Student: The target is an ATP synthase F1 complex delta/epsilon subunit N-terminal domain-containing protein from Candidatus Saccharibacteria: MVAEDVAPPETEAPAEQAQTHGGKPTVACKVYAPFKVYFEGEAYSVSAVNATGPFDILPKHHNFLCMLVPCNLKIESPDGEKIIKIHRALMHVKANRIVVFMDV

The starting binder is a nanobody: EVQLVESGGGLVQPGGSLRLSCAASGFSVSDSLVSWVRQAPGKGLEWIGRIFGGFGPGYNPSLQSLVTISRDNSKNTLYLQMNSLRAEDTATYYCARLDLFDDDDTDYWGQGTTVTVSS

Here is the predicted structure of the unmutated complex.
């Protein structure tokens, strides 16, 4: 079964937006609630859980929008692993950028 | 030009109800993440909740029993229904479009509408 790509490529030049750290690809990542930033920086990967289960976002991921369920959001960054406890959040991946807006 | 204009504030007695409106222009509320935020006198900003697309409203857990957010896409307008109001709900109430999907990373805020809960 080929899953329908829920976001067929509204193709933005993804290769031009790839970032690296020491030669390893990264994605720009921001995790925030209203008026508070929990993380902002580069990530090698972001792992989370939505209604369909656990998943990972890697650099150059195509467009993706979902609601996160309670989980430990794991960010693998050049400065090490960060874990942010999520109760409920919106995640938007576009143009080599991950934004997580937490419903606190 | 993106604009948000809040209305419906005023004086209300404790235990009362009030519905605030946020009229939006320059963008579609059905395609945006729009939030309600309040600021009590001398306090910081407090996020009330948001609405976005088909995901339904999300609320600050401390307020969720007191508030309901809805929208009317034909009027490009959001609403904040507040019930069982208390003196601590006295605040200026703002609606805001946050930059979750904004390519220029710009947040847009209304000027606010003031709610006073007093006997």
């Amino acid at each position: 079964m080929v899953a329908e790509d829920v976001a067929p490529p509204e193709t933005e030049a993804p290769a031009e937006q790839a970032q690296t750290h020491g030669g390893k690809p990264t994605v720009a990542c921001k995790v925030y609630a209203p008026f508070k930033v929990y993380f902002e920086g580069e990530a090698y990967s972001v792992s989370a859980v939505n209604a369909t289960g656990p998943f990972d976002i890697l650099p150059k991921h195509h467009n993706f929008l979902c609601m996160l369920v309670p989980c430990n959001l794991k960010i693998e960054s050049p400065d090490g692993e960060k874990i942010i406890k999520i109760h409920r959040a919106l995640m938007h991946v576009k143009a080599n950028r991950i934004v997580v807006f937490m419903d606190v | 030009e993106v604009q948000l204009v809040e209305s419906g504030g005023g004086l209300v007695q404790p235990g009362g109800s009030l519905r605030l409106s946020c009229a939006a222009s320059g963008f579609s509320v059905s395609d945006s993440l729009v939030s309600w935020v309040r600021q009590a006198p001398g306090k910081g900003l407090e996020w009330i909740g948001r609405i976005f697309g088909g995901f339904g409203p999300g609320y600050n857990p401390s307020l969720q029993s007191l508030v309901t957010i809805s929208r009317d896409n034909s009027k490009n307008t959001l609403y904040l229904q507040m019930n069982s109001l208390r003196a601590e709900d006295t605040a200026t109430y703002y609606c805001a479009r946050l930059d979750l999907f904004d390519d220029d990373d710009t947040d847009y805020w209304g000027q606010g509408t003031t709610v006073t809960v007093s006997s």

Numbering each chain sequentially, where do they meet?

Tutor: On a largely hydrophobic surface of target strands and loops. The binder's framework residues V37, L45, W47 and W109 gather around target F35. In CDR2, F52 and F55 rest on target L65 and L90, while in CDR3, L98, L100 and F101 touch target F101, V99 and H92. All structures and outcomes here are computed rather than measured.

Student: What is the predicted consequence of D107→Y, in CDR3, for target engagement?

Tutor: Probably weaker engagement. Binder D107 has no stable target contact, and the variant cannot be placed reliably, so contacts don't explain the decline.

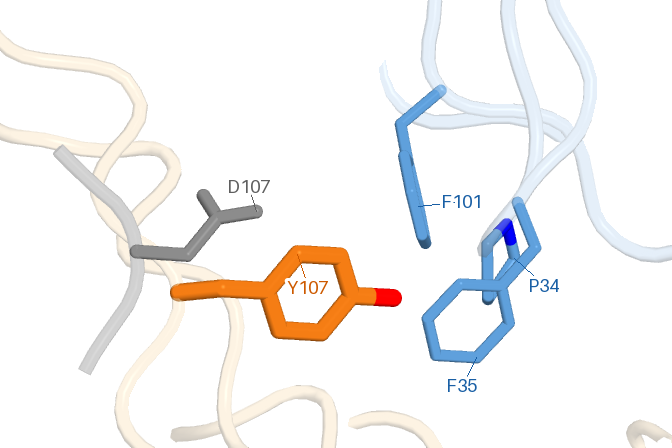
D107→Y near target P34, F35 and F101, with the old side chain gray, the new one orange and target residues blue. Dashes in these pictures mark polar contacts in a single prediction; the description keeps to bonds found in a majority of the models.

Student: Do D102→S and D107→Y together bring stronger binding than the running best?

Tutor: No, predicted binding weakens. The mutations remove two negative charges from CDR3, but neither aspartate holds the target steadily. With the new pose uncertain, the cause is unclear.

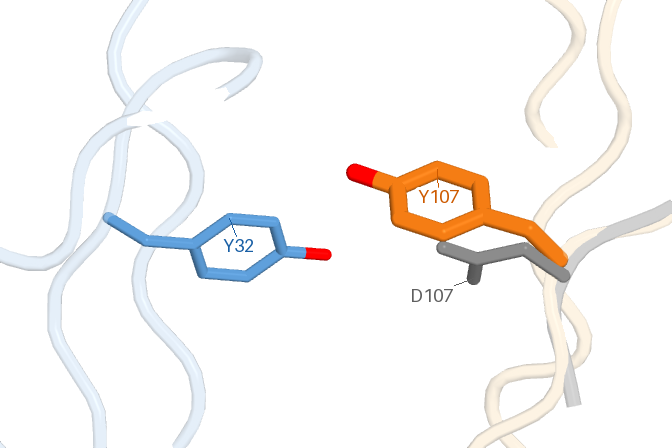
D107→Y near target Y32, with the variant overlaid on the earlier pose.

Student: Does F55→L compromise binding relative to the running best?

Tutor: Yes, it is predicted to. This CDR2 ring lies against target L65, C66, M67 and L90. Leucine is also hydrophobic yet yields no dependable pose, suggesting that shape matters too.

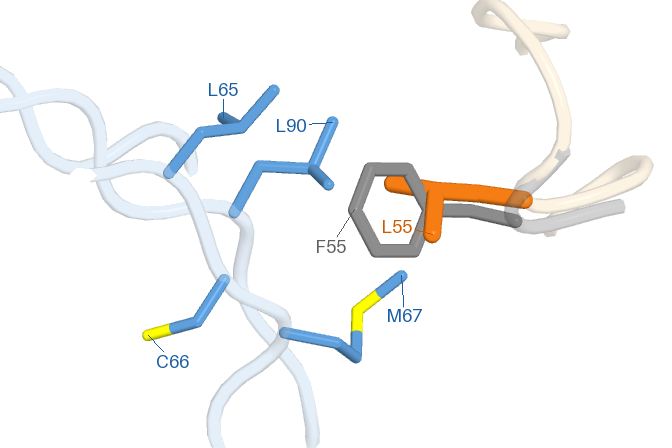
F55→L overlaid on the earlier pose, beside target L65, C66, M67 and L90.

Student: Does S35→N, in CDR1, improve binding?

Tutor: No, it makes predicted binding worse. The serine has no consistent target contact. The larger asparagine might crowd its neighbors, but the variant's placement is too doubtful to tell.

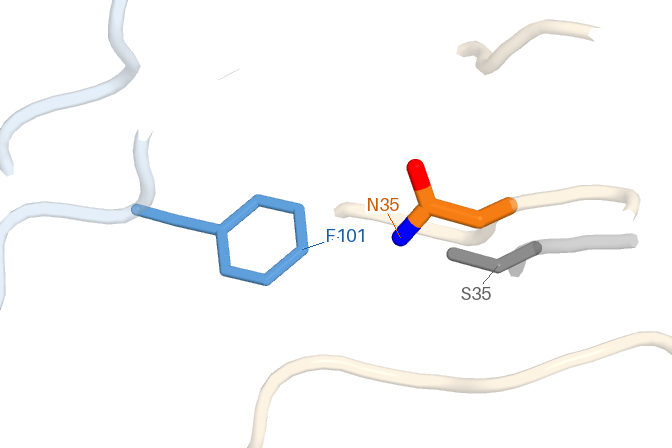
S35→N near target F101.

Student: What should F55→D do to engagement?

Tutor: Weaken it, by the prediction. A short, charged side chain replaces the ring on target L65, C66, M67 and L90, and no reliable pose emerges. Burying a carboxylate on that nonpolar patch is plausibly costly.

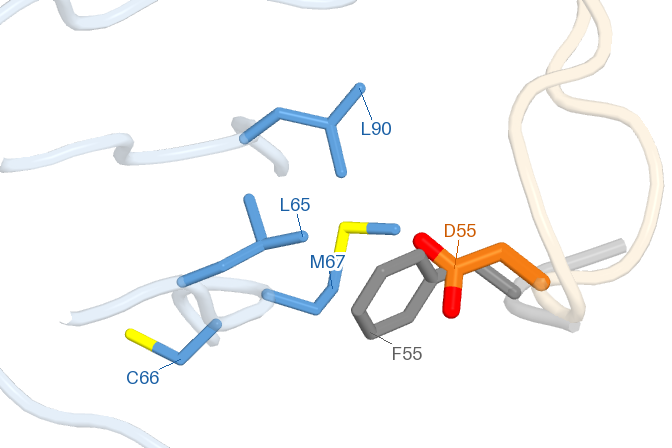
F55→D overlaid on the earlier pose, beside target L65, C66, M67 and L90.

Student: Do R50→H and D103→I give stronger binding than the running best?

Tutor: No, modelled binding weakens. In CDR2, R50 touches target L90 and forms a salt bridge with target D103, though it sits near the like-charged target R88. The binder's own D103, in CDR3, has no stable contact. Histidine, shorter and mostly neutral, may forfeit the bridge, but the pose is uncertain and neither mutation is isolated.

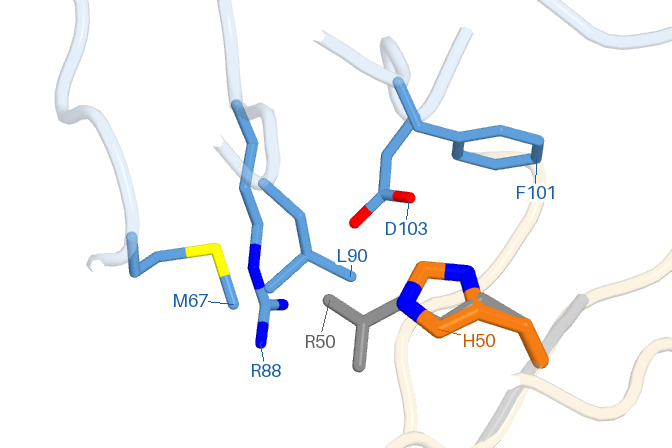
R50→H overlaid on the earlier pose, among target M67, R88, L90, F101 and D103.

Student: Does F55→N compromise binding?

Tutor: Yes, in the prediction, and the variant has no trustworthy pose. Asparagine is neutral, so charge is unlikely to be the only problem with aspartate. A small polar group seems a poor replacement for the ring against target L65 and M67.

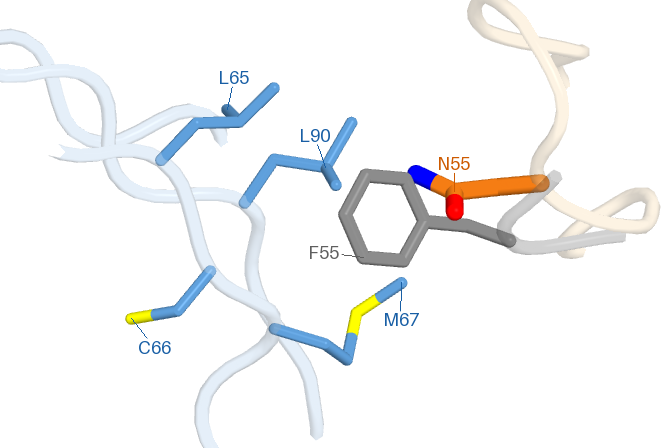
F55→N overlaid on the earlier pose, beside target L65, C66, M67 and L90.

Student: Do D104→E and D105→T improve binding?

Tutor: No, computed binding is worse. One lengthens an acidic CDR3 side chain and the other removes a charge. Neither aspartate has a steady target partner and the new pose is unresolved, so contacts offer no explanation.

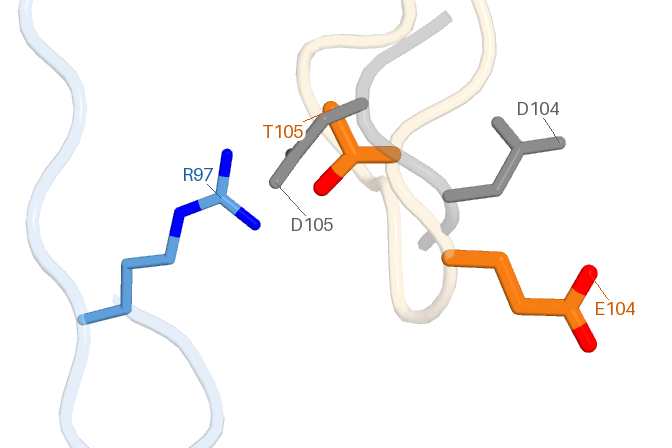
D104→E and D105→T near target R97.

Student: What is predicted for R50→Y with G58→E, both in CDR2?

Tutor: Probably weaker engagement. Tyrosine cannot keep the salt bridge to target D103, and glutamate adds an acid where glycine only grazes target R88 and D103. That may create repulsion, though there is no reliable pose to confirm it.

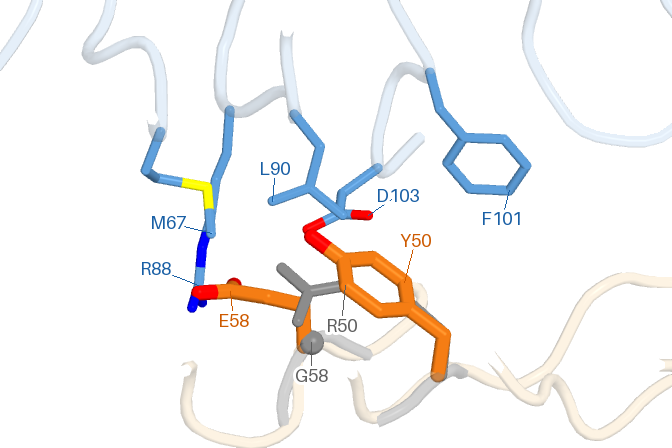
R50→Y and G58→E overlaid on the earlier pose, among target M67, R88, L90, F101 and D103.

Student: Does P57→A bring stronger binding than the running best?

Tutor: Yes, stronger binding is predicted, and this variant becomes the running best. The CDR2 proline only brushes target R88, and alanine makes no stable contact. Contacts don't explain the gain, but removing proline's backbone constraint may let the loop settle better.

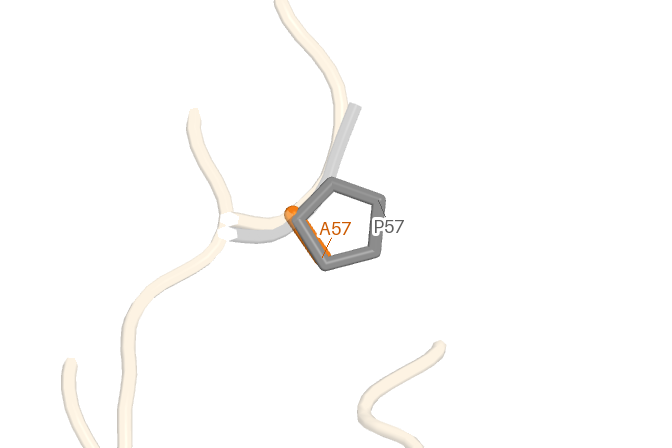
P57→A, with no target residue close enough to draw.

Student: Do F52→Y and G56→I compromise binding relative to that running best?

Tutor: Yes, predicted binding is far worse. Binder F52 rests on target L65 and L90, G56 has no steady contact, and the variant cannot be placed with confidence. A branched residue replacing flexible glycine could distort CDR2, but the two effects aren't separated.

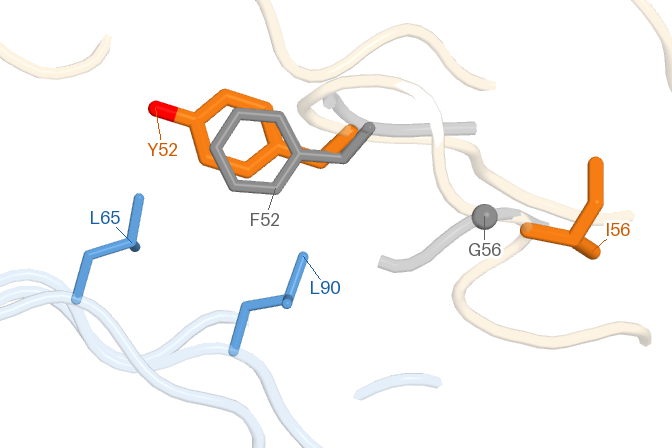
F52→Y and G56→I overlaid on the earlier pose, near target L65 and L90.

Student: Do F52→Y and D107→Y improve binding?

Tutor: Yes, predicted binding improves greatly, and both join P57→A in the running best. Binder Y52 gives up target L65, keeps L90, and both touches and hydrogen-bonds to target H92. Where D107 had no stable partner, Y107 lies against target P34 and hydrogen-bonds to its backbone. Binder R50 also gains target F101, and binder L98 and L100 gain target Y32, while binder F55 and L100 lose target L90.

Student: Yet both mutations appear in variants that fare worse.

Tutor: Yes, so context seems to matter. Tyrosine offers a ring and a hydroxyl, suiting nonpolar surfaces with a polar partner nearby, but neither mutation can take sole credit.

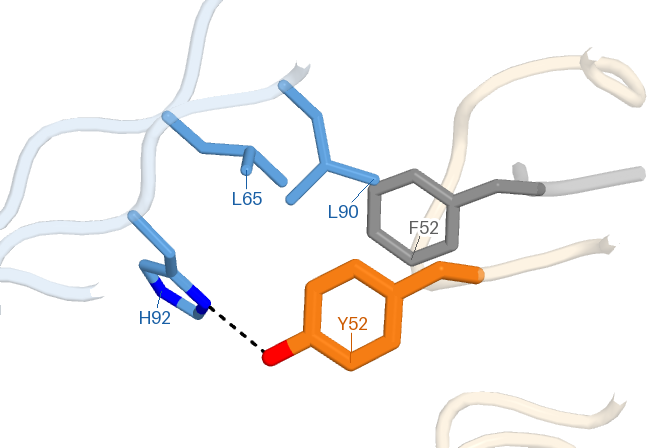
F52→Y beside target L65, L90 and H92.

Student: What consequence is expected from D99→Y with Y107→A, in CDR3?

Tutor: Probably much weaker engagement. Binder D99 only skims target Y32, whereas Y99 presses on target Y32, V99 and F101, and binder F55 regains target L90. However, A107 loses both interactions with target P34, binder Y52 loses its packing against target H92, and binder L98 and L100 leave target Y32. The new ring may displace useful contacts, or losing Y107 may be the larger cost.

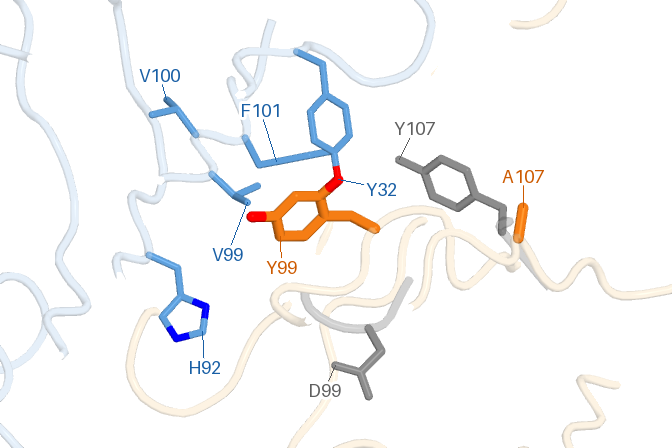
D99→Y and Y107→A near target Y32, H92, V99 and F101, with the old binder overlaid on the new pose.

Student: Do F55→Y and L100→I give stronger binding than the running best?

Tutor: No, predicted binding weakens sharply. Binder Y55 keeps target L65, C66 and M67, adding L90 and a hydrogen bond to the L65 backbone. Binder I100 keeps target Y32 but trades target V99 for F101. Elsewhere, binder Y52 no longer packs against target H92, and binder F101 loses target K94 and its backbone hydrogen bond to target R97. Local gains apparently fail to offset the wider disturbance.

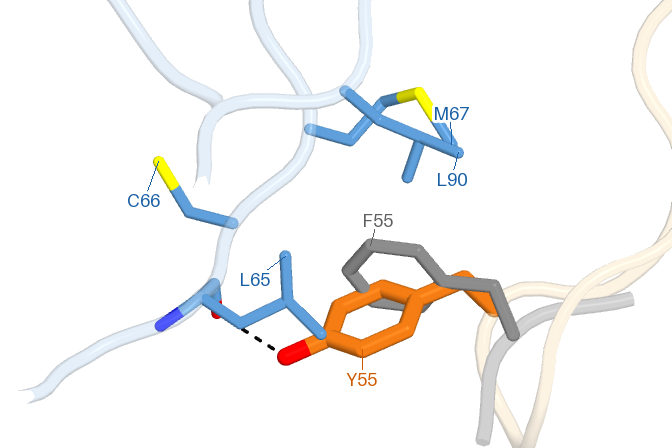
F55→Y beside target L65, C66, M67 and L90.

Student: Do F55→V and D105→G compromise binding?

Tutor: No, they are a predicted improvement, and both enter the running best. Binder V55 keeps target L65, C66 and M67 and adds L90. In the preceding running best, binder D105 has a salt bridge to target K30 and a hydrogen bond to target Y32, but lies near the like-charged target E40. Glycine merely grazes K30 and Y32, while binder L100 gains a backbone hydrogen bond to target Y32 and contact with target F101. A compact valine, less repulsion or a freer CDR3 could each contribute.

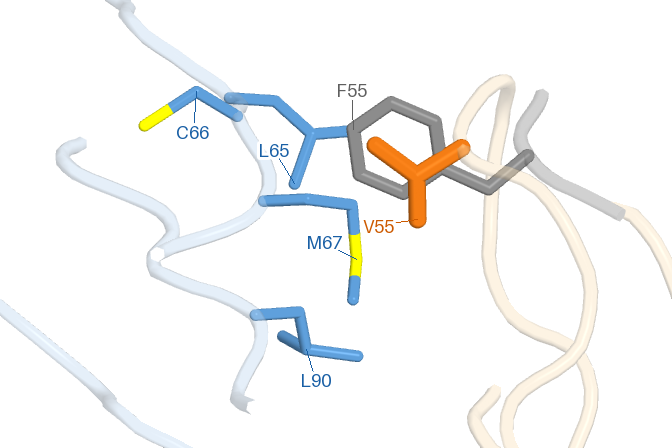
F55→V beside target L65, C66, M67 and L90.

Student: Do L100→I and D104→T improve binding?

Tutor: No, they make predicted binding worse. Binder I100 keeps target Y32 and V99 but loses target F101 and the backbone hydrogen bond to Y32. Binder T104 just reaches target K30, where aspartate had no steady contact. Isoleucine's branching near the backbone may fit poorly, though it is never tried alone.

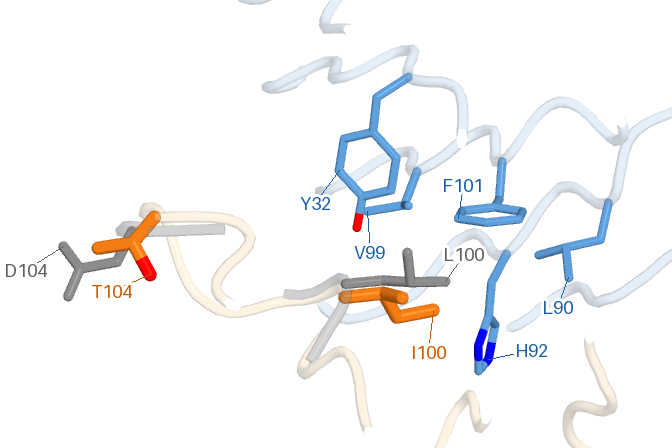
L100→I and D104→T with target Y32, L90, H92, V99 and F101.

Student: Which design is best overall?

Tutor: The one carrying F52→Y, F55→V, P57→A, D105→G and D107→Y. It is predicted to bind far better than the start, with a confidently modelled interface: EVQLVESGGGLVQPGGSLRLSCAASGFSVSDSLVSWVRQAPGKGLEWIGRIYGGVGAGYNPSLQSLVTISRDNSKNTLYLQMNSLRAEDTATYYCARLDLFDDDGTYYWGQGTTVTVSS

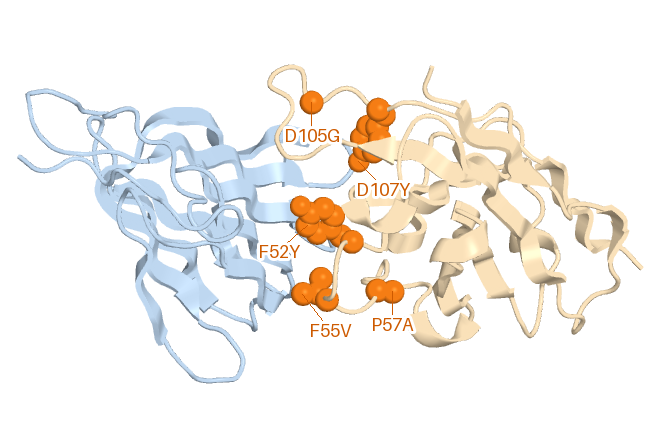
The final complex, with the target pale blue, the binder pale orange and side chains that differ from the start as orange spheres.

Student: What does this target want from a binder?

Tutor: The predictions favor hydrophobic coverage supported by polar contacts. Binder V37, L45 and W47 cover target F35, and leucines at binder 98 and 100 cover target Y32 and F101. Tyrosines at binder 52 and 107 pack and hydrogen-bond at target H92 and P34. Binder F101 lies on target H92, K94, R97 and V99, while salt bridges join binder R50 to target D103 and binder D103 to target R97.

At binder 55, they favor phenylalanine, or valine alongside glycine at 105, and disfavor the polar residues tried and even leucine. Alanine is preferred to proline at binder 57. They also disfavor variants that replace binder R50 or Y107, or introduce I56, Y99 or I100, although those warnings all come from paired mutations.